# Sequence variants of a minibinder against a DUF2203 family protein

The target was a DUF2203 family protein from Pseudomonadota.

Target sequence: MNHAHPYWPKLEAALSDTSGIIVPQGEDEGAYFERLRSSIREHATGAEMVSATVAAPGFAHRELGSRISGWLLARSEGYWLVYEPDEDLYYCFWGADADSLGAHGVCGNPLYCWWD

Starting binder sequence: SISVKEALIEAFKKSLEDIEKYDNKDKELAKKIVREVLAKVEKEESLTIEEADDYIAEFFFRMLEESGNPNNLFAVMVLKMIRRHQVKALKNN

Folding the sequences together gives this model.
């Protein structure tokens, strides 16, 4: 567990929420959700502030071109799971490098912001 | 290195493969829209990142409109597939 990250305990509690997740055909639902949780945990990061530019399809609560900043929790192959504490929302940012991240309309609970 | 256009084409093509893993009522619609948007992308000489973002958004908004479901969870999942494959293609070059 990433006990050094200040928001990791909050993330762990939020990982119980499986709302909005579609399971591949033929897979056991519980095993699939646990595989997503394990993927996030395996790719845990240290605490650092990251930012992304809002781009299409965007969010109802954010203007296109605006910036979202939050605390990085995990990253894997272009996915950046980020927690914004003022909104109490998790975001999926996309990009190769921290300097070029986009926020493209996926936010909510942390499992919903992940795909592996 | 791979161009923005080439990365997006790869992302759409790999997403067509991933869509096959699901049994969802919007599966054939998603494949249809991916193929149609892909055909538009293939006609471009080059793309900026912003233009690629617009094509991905076109897929997503068409899914919502043509499915008649503004909360289409399958559309969001395919959006995630496309984005993961796009970034992997760009990063691995």
């Amino acid at each position: 567990m990433n006990h050094a990250h200040p928001y990791w305990p909050k993330l762990e509690a939020a990982l119980s929420d499986t709302s909005g997740i579609i399971v591949p055909q033929g897979e056991d639902e519980g095993a699939y959700f646990e595989r997503l949780r394990s993927s996030i945990r395996e790719h845990a990061t240290g605490a650092e502030m990251v930012s992304a530019t809002v781009a299409a399809p965007g969010f109802a609560h954010r203007e296109l071109g605006s910036r979202i900043s939050g605390w990085l929790l995990a990253r894997s192959e272009g996915y950046w799971l980020v927690y914004e504490p003022d909104e109490d929302l998790y975001y999926c940012f996309w990009g190769a490098d921290a300097d070029s991240l986009g926020a493209h309309g996926v936010c909510g609970n942390p499992l919903y912001c992940w795909w592996d | 290195s791979i161009s923005v256009k080439e990365a997006l084409i790869e992302a759409f093509k790999k997403s067509l493969e991933d869509i096959e893993k699901y049994d969802n009522k919007d599966k054939e619609l998603a494949k249809k829209i991916v193929r149609e948007v892909l055909a538009k992308v293939e006609k471009e000489e080059s793309l900026t990142i912003e233009e690629a973002d617009d094509y991905i958004a076109e897929f997503f908004f068409r899914m919502l409109e043509e499915s008649g479901n503004p909360n289409n969870l399958f559309a969001v999942m395919v959006l995630k597939m496309i984005r993961r494959h796009q970034v992997k293609a760009l990063k691995n070059n």

All structures and outcomes below were predicted by computer, and none was measured in a laboratory.

## 1. Arg83→Leu

Arg83→Leu was judged likely to be highly detrimental to binding, relative to the starting sequence, which served as the working design. In the binder's fourth helix, Arg83 had rested against target Trp94 and His104 and hydrogen-bonded to the histidine. Leucine kept both neighbours but exchanged that bond for a backbone bond to Trp94. Binder Asp18, Asp23 and Asp53 also lost contacts, so the cost may have been spread across the interface. The mutation was dropped.

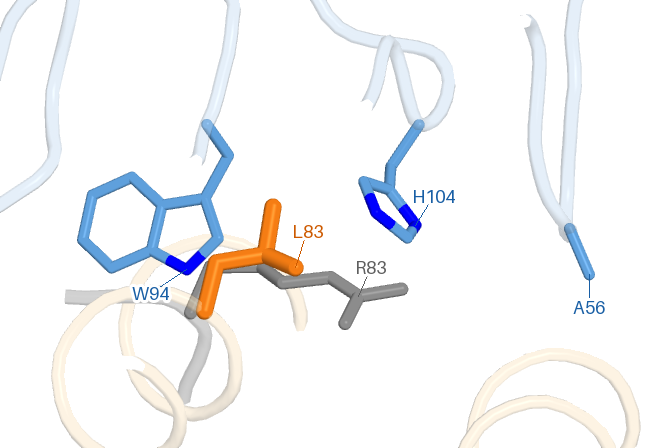
Arg83→Leu beside target Trp94 and His104, with the old side chain gray, the new one orange and target residues blue. These views use one predicted model apiece and draw its polar contacts as dashes; the discussion ignores those that don't recur across predictions.

## 2. Leu73→Met and Arg83→Tyr

On making Leu73→Met and Arg83→Tyr, predicted binding fell sharply. Methionine, early in the fourth helix, kept target Ile22 and traded Gly20 for Tyr112. Tyrosine preserved the arginine's contacts, including a hydrogen bond to target His104. Elsewhere, binder Asp18, Asp53 and Ala57 parted from target Trp115, His104 and Pro57, respectively. Neither mutation could be blamed alone, and neither was kept.

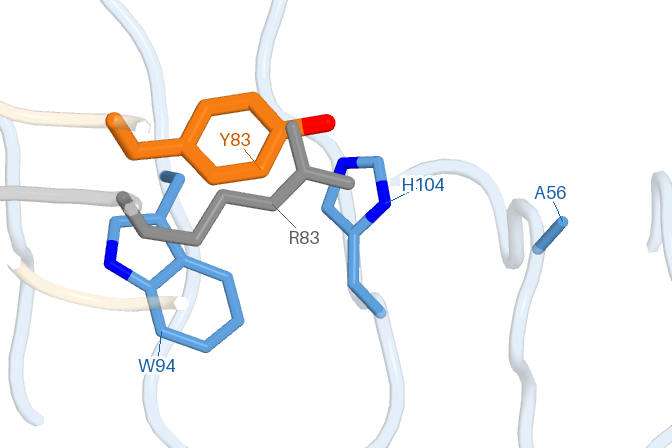
Arg83→Tyr beside target Ala56, Trp94 and His104.

## 3. Asp54→Asn

The Asp54→Asn mutant was classed as neutral for predicted affinity. Acid and amide alike only grazed target Ala56 from the binder's third helix, suggesting that this charge mattered little. The working design stayed unchanged.

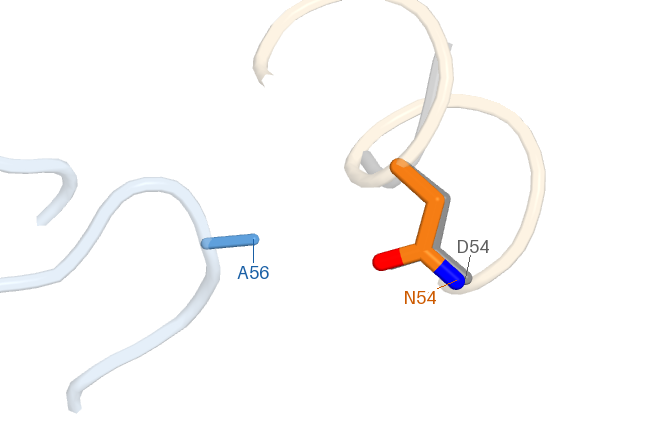
Asp54→Asn beside target Ala56.

## 4. Leu79→Lys

With Leu79→Lys in place, the target was predicted to be engaged far less well than by the working design. This fourth-helix leucine had lain at the edge of contact with target Pro57, His104 and Val106. The variant could not be placed reliably, leaving its contacts unknown, but a charge may have been costly in these largely nonpolar surroundings. Leucine was retained.

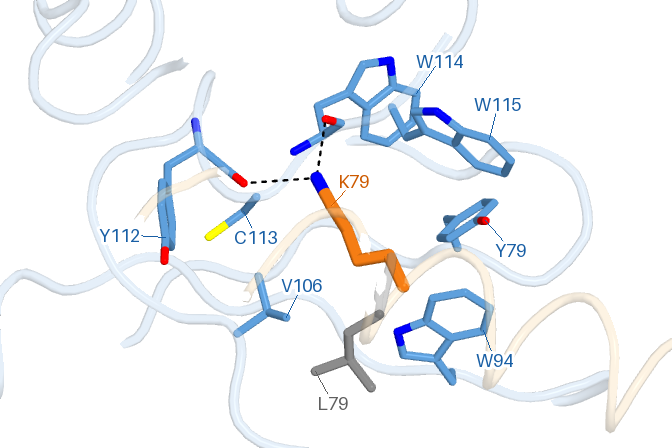
Leu79→Lys with target residues including Trp94, Val106 and Tyr112.

## 5. Lys80→Arg

Lys80→Arg was predicted to be detrimental to binding, relative to the working design. From the fourth helix, lysine had lain against target Val106 and Trp115 and hydrogen-bonded to the backbone of Tyr112 and Trp114, with a further backbone bond to Tyr79. Arginine kept only the Val106 contact and the Tyr112 bond. Its broad guanidinium group probably fitted poorly where a compact ammonium group could reach neighbouring carbonyls. Lysine stayed.

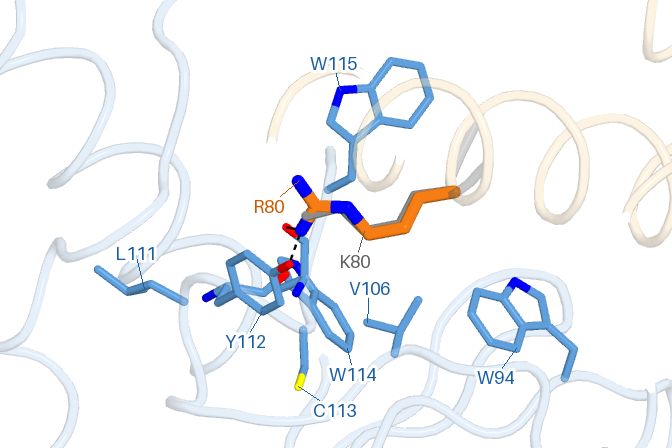
Lys80→Arg amid target Val106, Tyr112, Trp114 and Trp115.

## 6. Tyr22→Asp

After Tyr22→Asp, computed binding went down. The tyrosine, in the loop after the binder's first helix, had covered target Ile22, Val23 and Pro24 and hydrogen-bonded to Trp115. Aspartate scarcely reached Pro24, and the backbone hydrogen bond between binder Lys21 and target Gln25 disappeared. A short, charged side chain seemed unable to hold the loop against this nonpolar stretch, and the mutation was discarded.

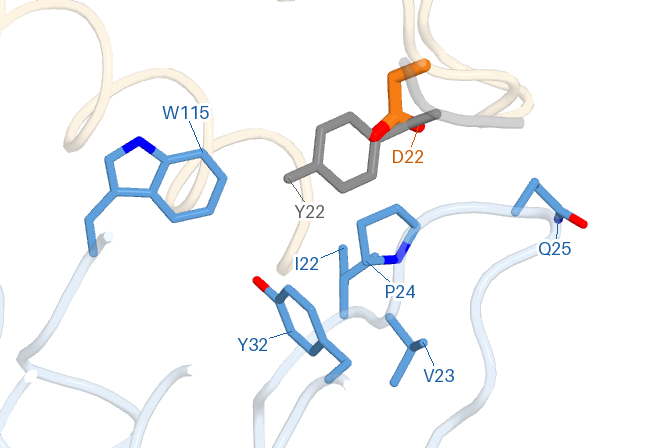
Tyr22→Asp beside target Ile22, Val23, Pro24 and Trp115.

## 7. Lys91→Tyr

The prediction classed Lys91→Tyr as affinity-enhancing. Near the end of the fourth helix, lysine had placed its positive charge close to target Arg75. Tyrosine instead lay against target Gly95 and Ala96, while binder Asn92 gained contact with target Glu77. Relief of repulsion and the added packing plausibly outweighed the contacts lost elsewhere. Tyr91 entered the working design.

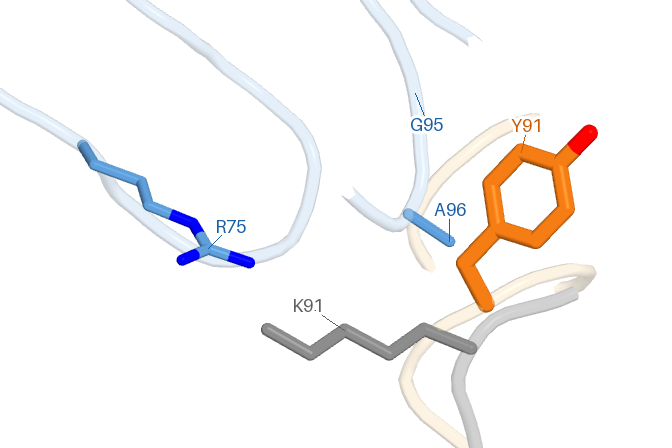
Lys91→Tyr beside target Arg75, Gly95 and Ala96.

## 8. Arg83→Leu in the Tyr91 background

With Arg83→Leu added, the target was expected to be engaged better than by the working design. Leucine again kept target Trp94 and His104 as neighbours and gave up the hydrogen bond to the histidine. This time, binder Asp18, Leu73 and Val87 gained contacts with target Trp115, Tyr112 and Gly95, respectively, although binder Arg84 lost some of its own.

The mutation that had fared so badly in trial 1 was therefore carried forward. The two backgrounds differed only at position 91, so the value of Leu83 appeared to depend on that residue, perhaps through the seating of their shared helix.

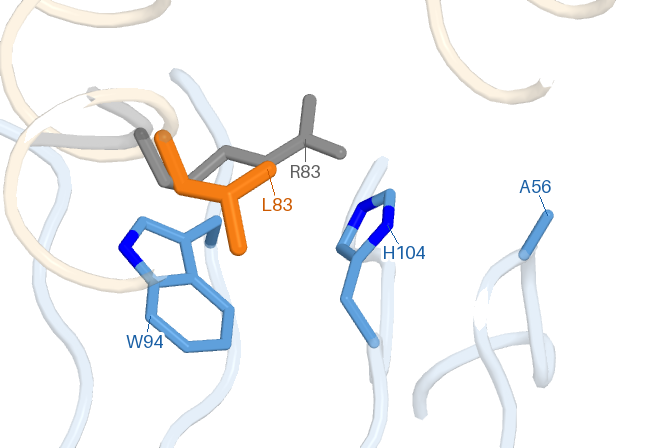
Arg83→Leu beside target Ala56, Trp94 and His104.

## 9. Asp23→Leu

Asp23→Leu was expected to be severely detrimental to binding, compared with the working design. The aspartate had touched target Gln25 from a binder loop, and the variant yielded no dependable bound arrangement. That contact hardly explained so large an effect, though aspartate often helps to shape turns. Asp23 remained.

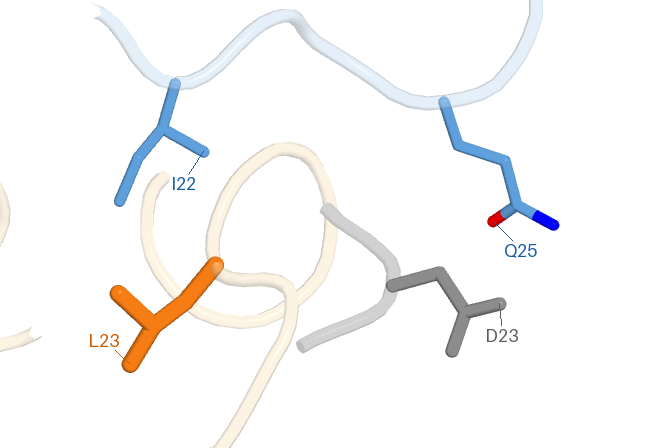
Asp23→Leu near target Ile22 and Gln25, with the variant superimposed on the earlier design's pose.

## 10. Asp18→Glu and Arg84→Asp

Under Asp18→Glu and Arg84→Asp, modelled binding stayed about level. In the first helix, glutamate only brushed target Trp115, where aspartate had made firmer contact. In the fourth, Asp84 still met that tryptophan but lost the arginine's contact with target Tyr79 and its salt bridge to Glu77. Binder Lys88 lost its salt bridge too. New packing between binder Met77 and target Trp115 may have compensated, but the pair was not adopted.

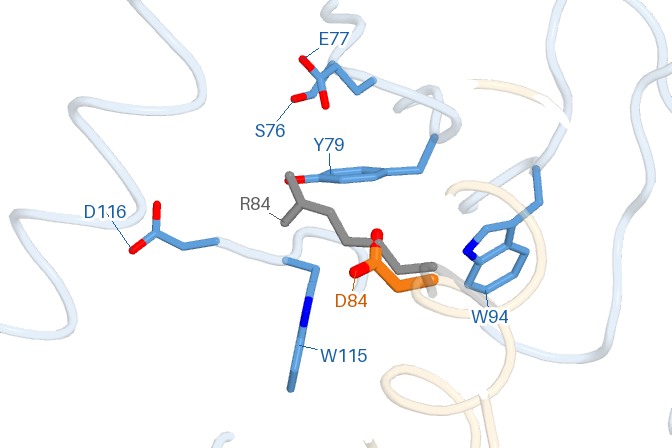
Arg84→Asp amid target Glu77, Tyr79, Trp115 and Asp116.

## 11. Leu79→Ser

Leu79→Ser was classed by computation as strongly affinity-reducing. In the working design, Leu79 now rested on target Pro57, whereas serine made no lasting contact with the target. Together with the lysine result, this suggested a need for nonpolar bulk here, whether to meet the target or to support the binder's own fold. Leucine was kept.

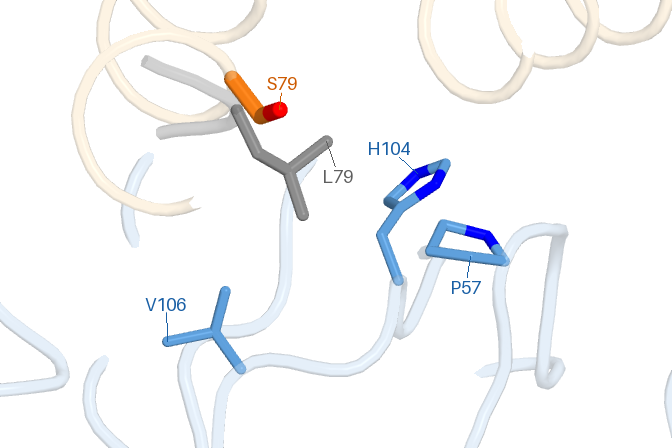
Leu79→Ser near target Pro57, His104 and Val106.

## 12. Tyr22→Phe

With Tyr22→Phe in place, the target was predicted to be held about as well as by the working design. Phenylalanine covered target Ile22, Val23 and Pro24 just as tyrosine did. The tyrosine's earlier hydrogen bond was already absent in this background, so its hydroxyl appeared dispensable. The working design kept Tyr22.

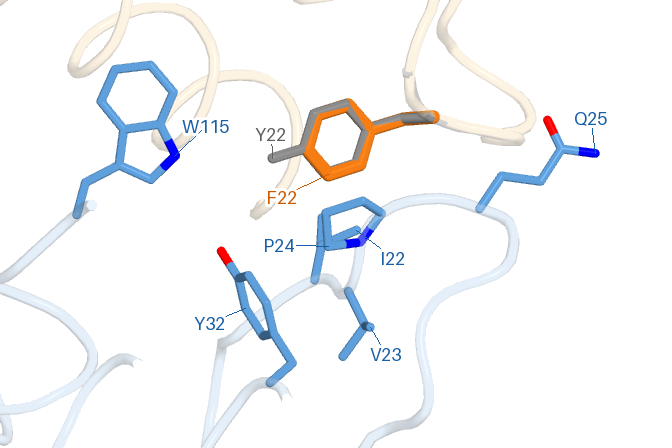
Tyr22→Phe beside target Ile22, Val23 and Pro24.

## 13. Tyr22→Arg

Relative to the working design, Tyr22→Arg was predicted to harm binding. Arginine reached target Pro24 but not Ile22 or Val23, and the backbone bond from binder Lys21 to target Gln25 was again lost. A long, flexible, charged chain seemed a poor substitute for a flat ring, and it was set aside.

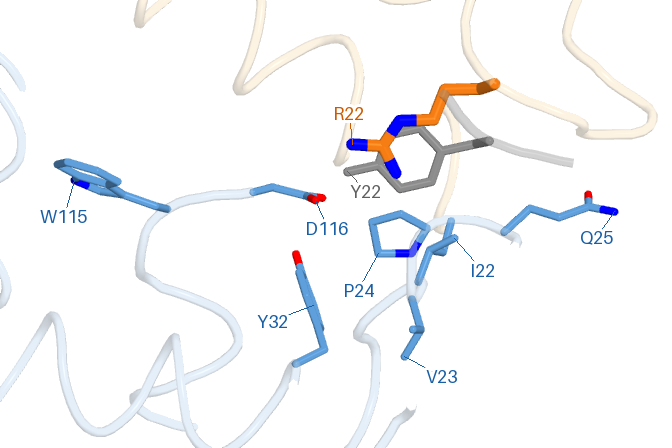
Tyr22→Arg beside target Ile22, Val23, Pro24 and Gln25.

## 14. Leu73→Lys and Lys88→Arg

With Leu73→Lys and Lys88→Arg, predicted binding hardly moved. Binder Lys73 kept target Gly20 and Tyr112, perhaps through its aliphatic stem, but lost Ile22. Farther along the fourth helix, Arg88 preserved the salt bridge to target Glu77 without the accompanying packing. Both positions may have been tolerant, although opposing effects could have cancelled. Neither mutation was carried forward.

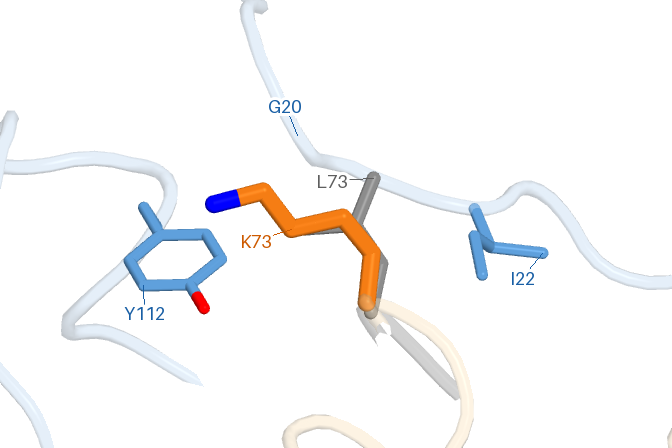
Leu73→Lys beside target Gly20, Ile22 and Tyr112.

## 15. Asp54→Asn and Tyr91→Ile

The mutant combining Asp54→Asn and Tyr91→Ile was classed as enhancing predicted affinity. Binder position 54 still only skimmed target Ala56. Isoleucine kept the tyrosine's contact with target Ala96 but not its more recent one with Glu77, and binder Arg84 lost its salt bridge to that glutamate. The contacts thus did not explain the gain. The neutral result of trial 3 pointed toward Ile91, but it came from a different background and could not settle the credit. Both mutations joined the working design.

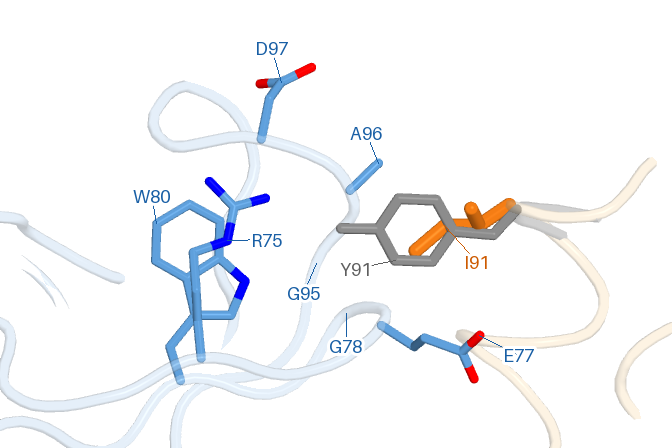
Tyr91→Ile amid target Arg75, Glu77, Gly95 and Ala96.

## 16. Tyr22→Leu

With Tyr22→Leu in place, modelled engagement of the target was weaker than with the working design. Leucine left target Ile22, Val23 and Pro24 and only glanced off Gln25. Binder Lys21 lost its backbone bond, and binder Arg84 lost hydrogen bonds to target Tyr79 and Trp115. Hydrophobicity alone apparently could not replace the aromatic ring, and tyrosine stayed.

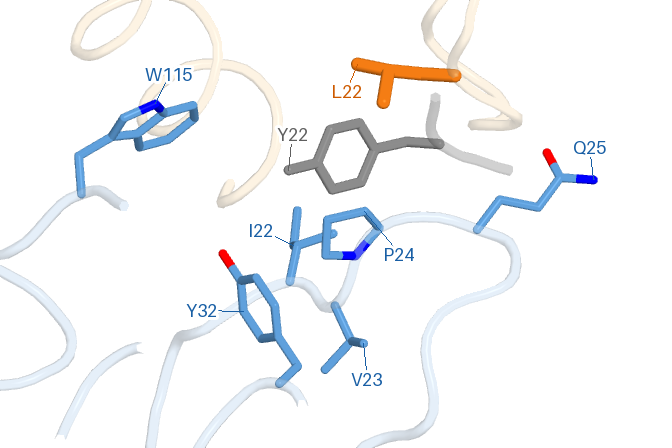
Tyr22→Leu beside target Ile22, Val23, Pro24 and Gln25.

## The best design and what the target favored

The best design came from trial 15. It carried Asp54→Asn, Arg83→Leu and Lys91→Ile relative to the starting sequence, and was predicted to bind far better.

Final binder sequence: SISVKEALIEAFKKSLEDIEKYDNKDKELAKKIVREVLAKVEKEESLTIEEADNYIAEFFFRMLEESGNPNNLFAVMVLKMILRHQVKALINN

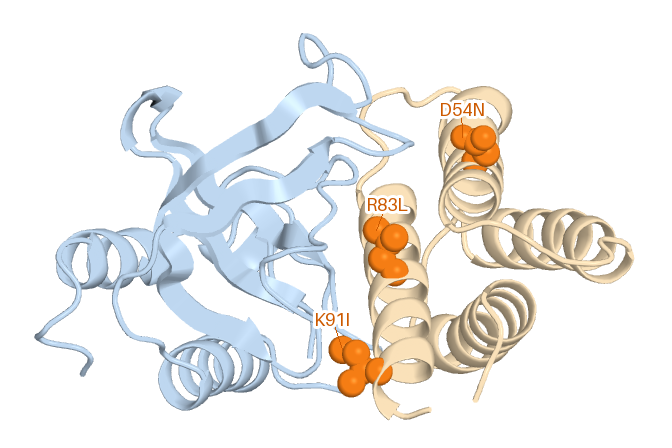
The whole final complex, with the target pale blue, the binder pale orange and side chains that differ from the start as orange spheres.

The predictions favored an interface carried mainly by the binder's fourth helix. Its nonpolar residues at 73, 74, 76, 77, 81 and 87 met a target surface that included Ile22, Tyr112, Trp115 and Trp94, while binder Ala57, Phe60 and Phe61 gathered around target Pro57. Binder Arg84 and Lys88 added polar contacts, although a double mutant lost their salt bridges at no clear cost.

The clearest predicted preferences in the binder were an aromatic ring at 22, aspartate over leucine at 23, leucine over lysine or serine at 79, and lysine over arginine at 80, where it bonded to the target backbone. At 91, near target Arg75, the better designs had uncharged tyrosine or isoleucine. Leucine at 83 was favored only after Lys91 had been replaced. The predictions thus argued against removing the ring at 22, making 79 polar, leaving a positive charge at 91, or changing 83 without regard to the rest of its helix.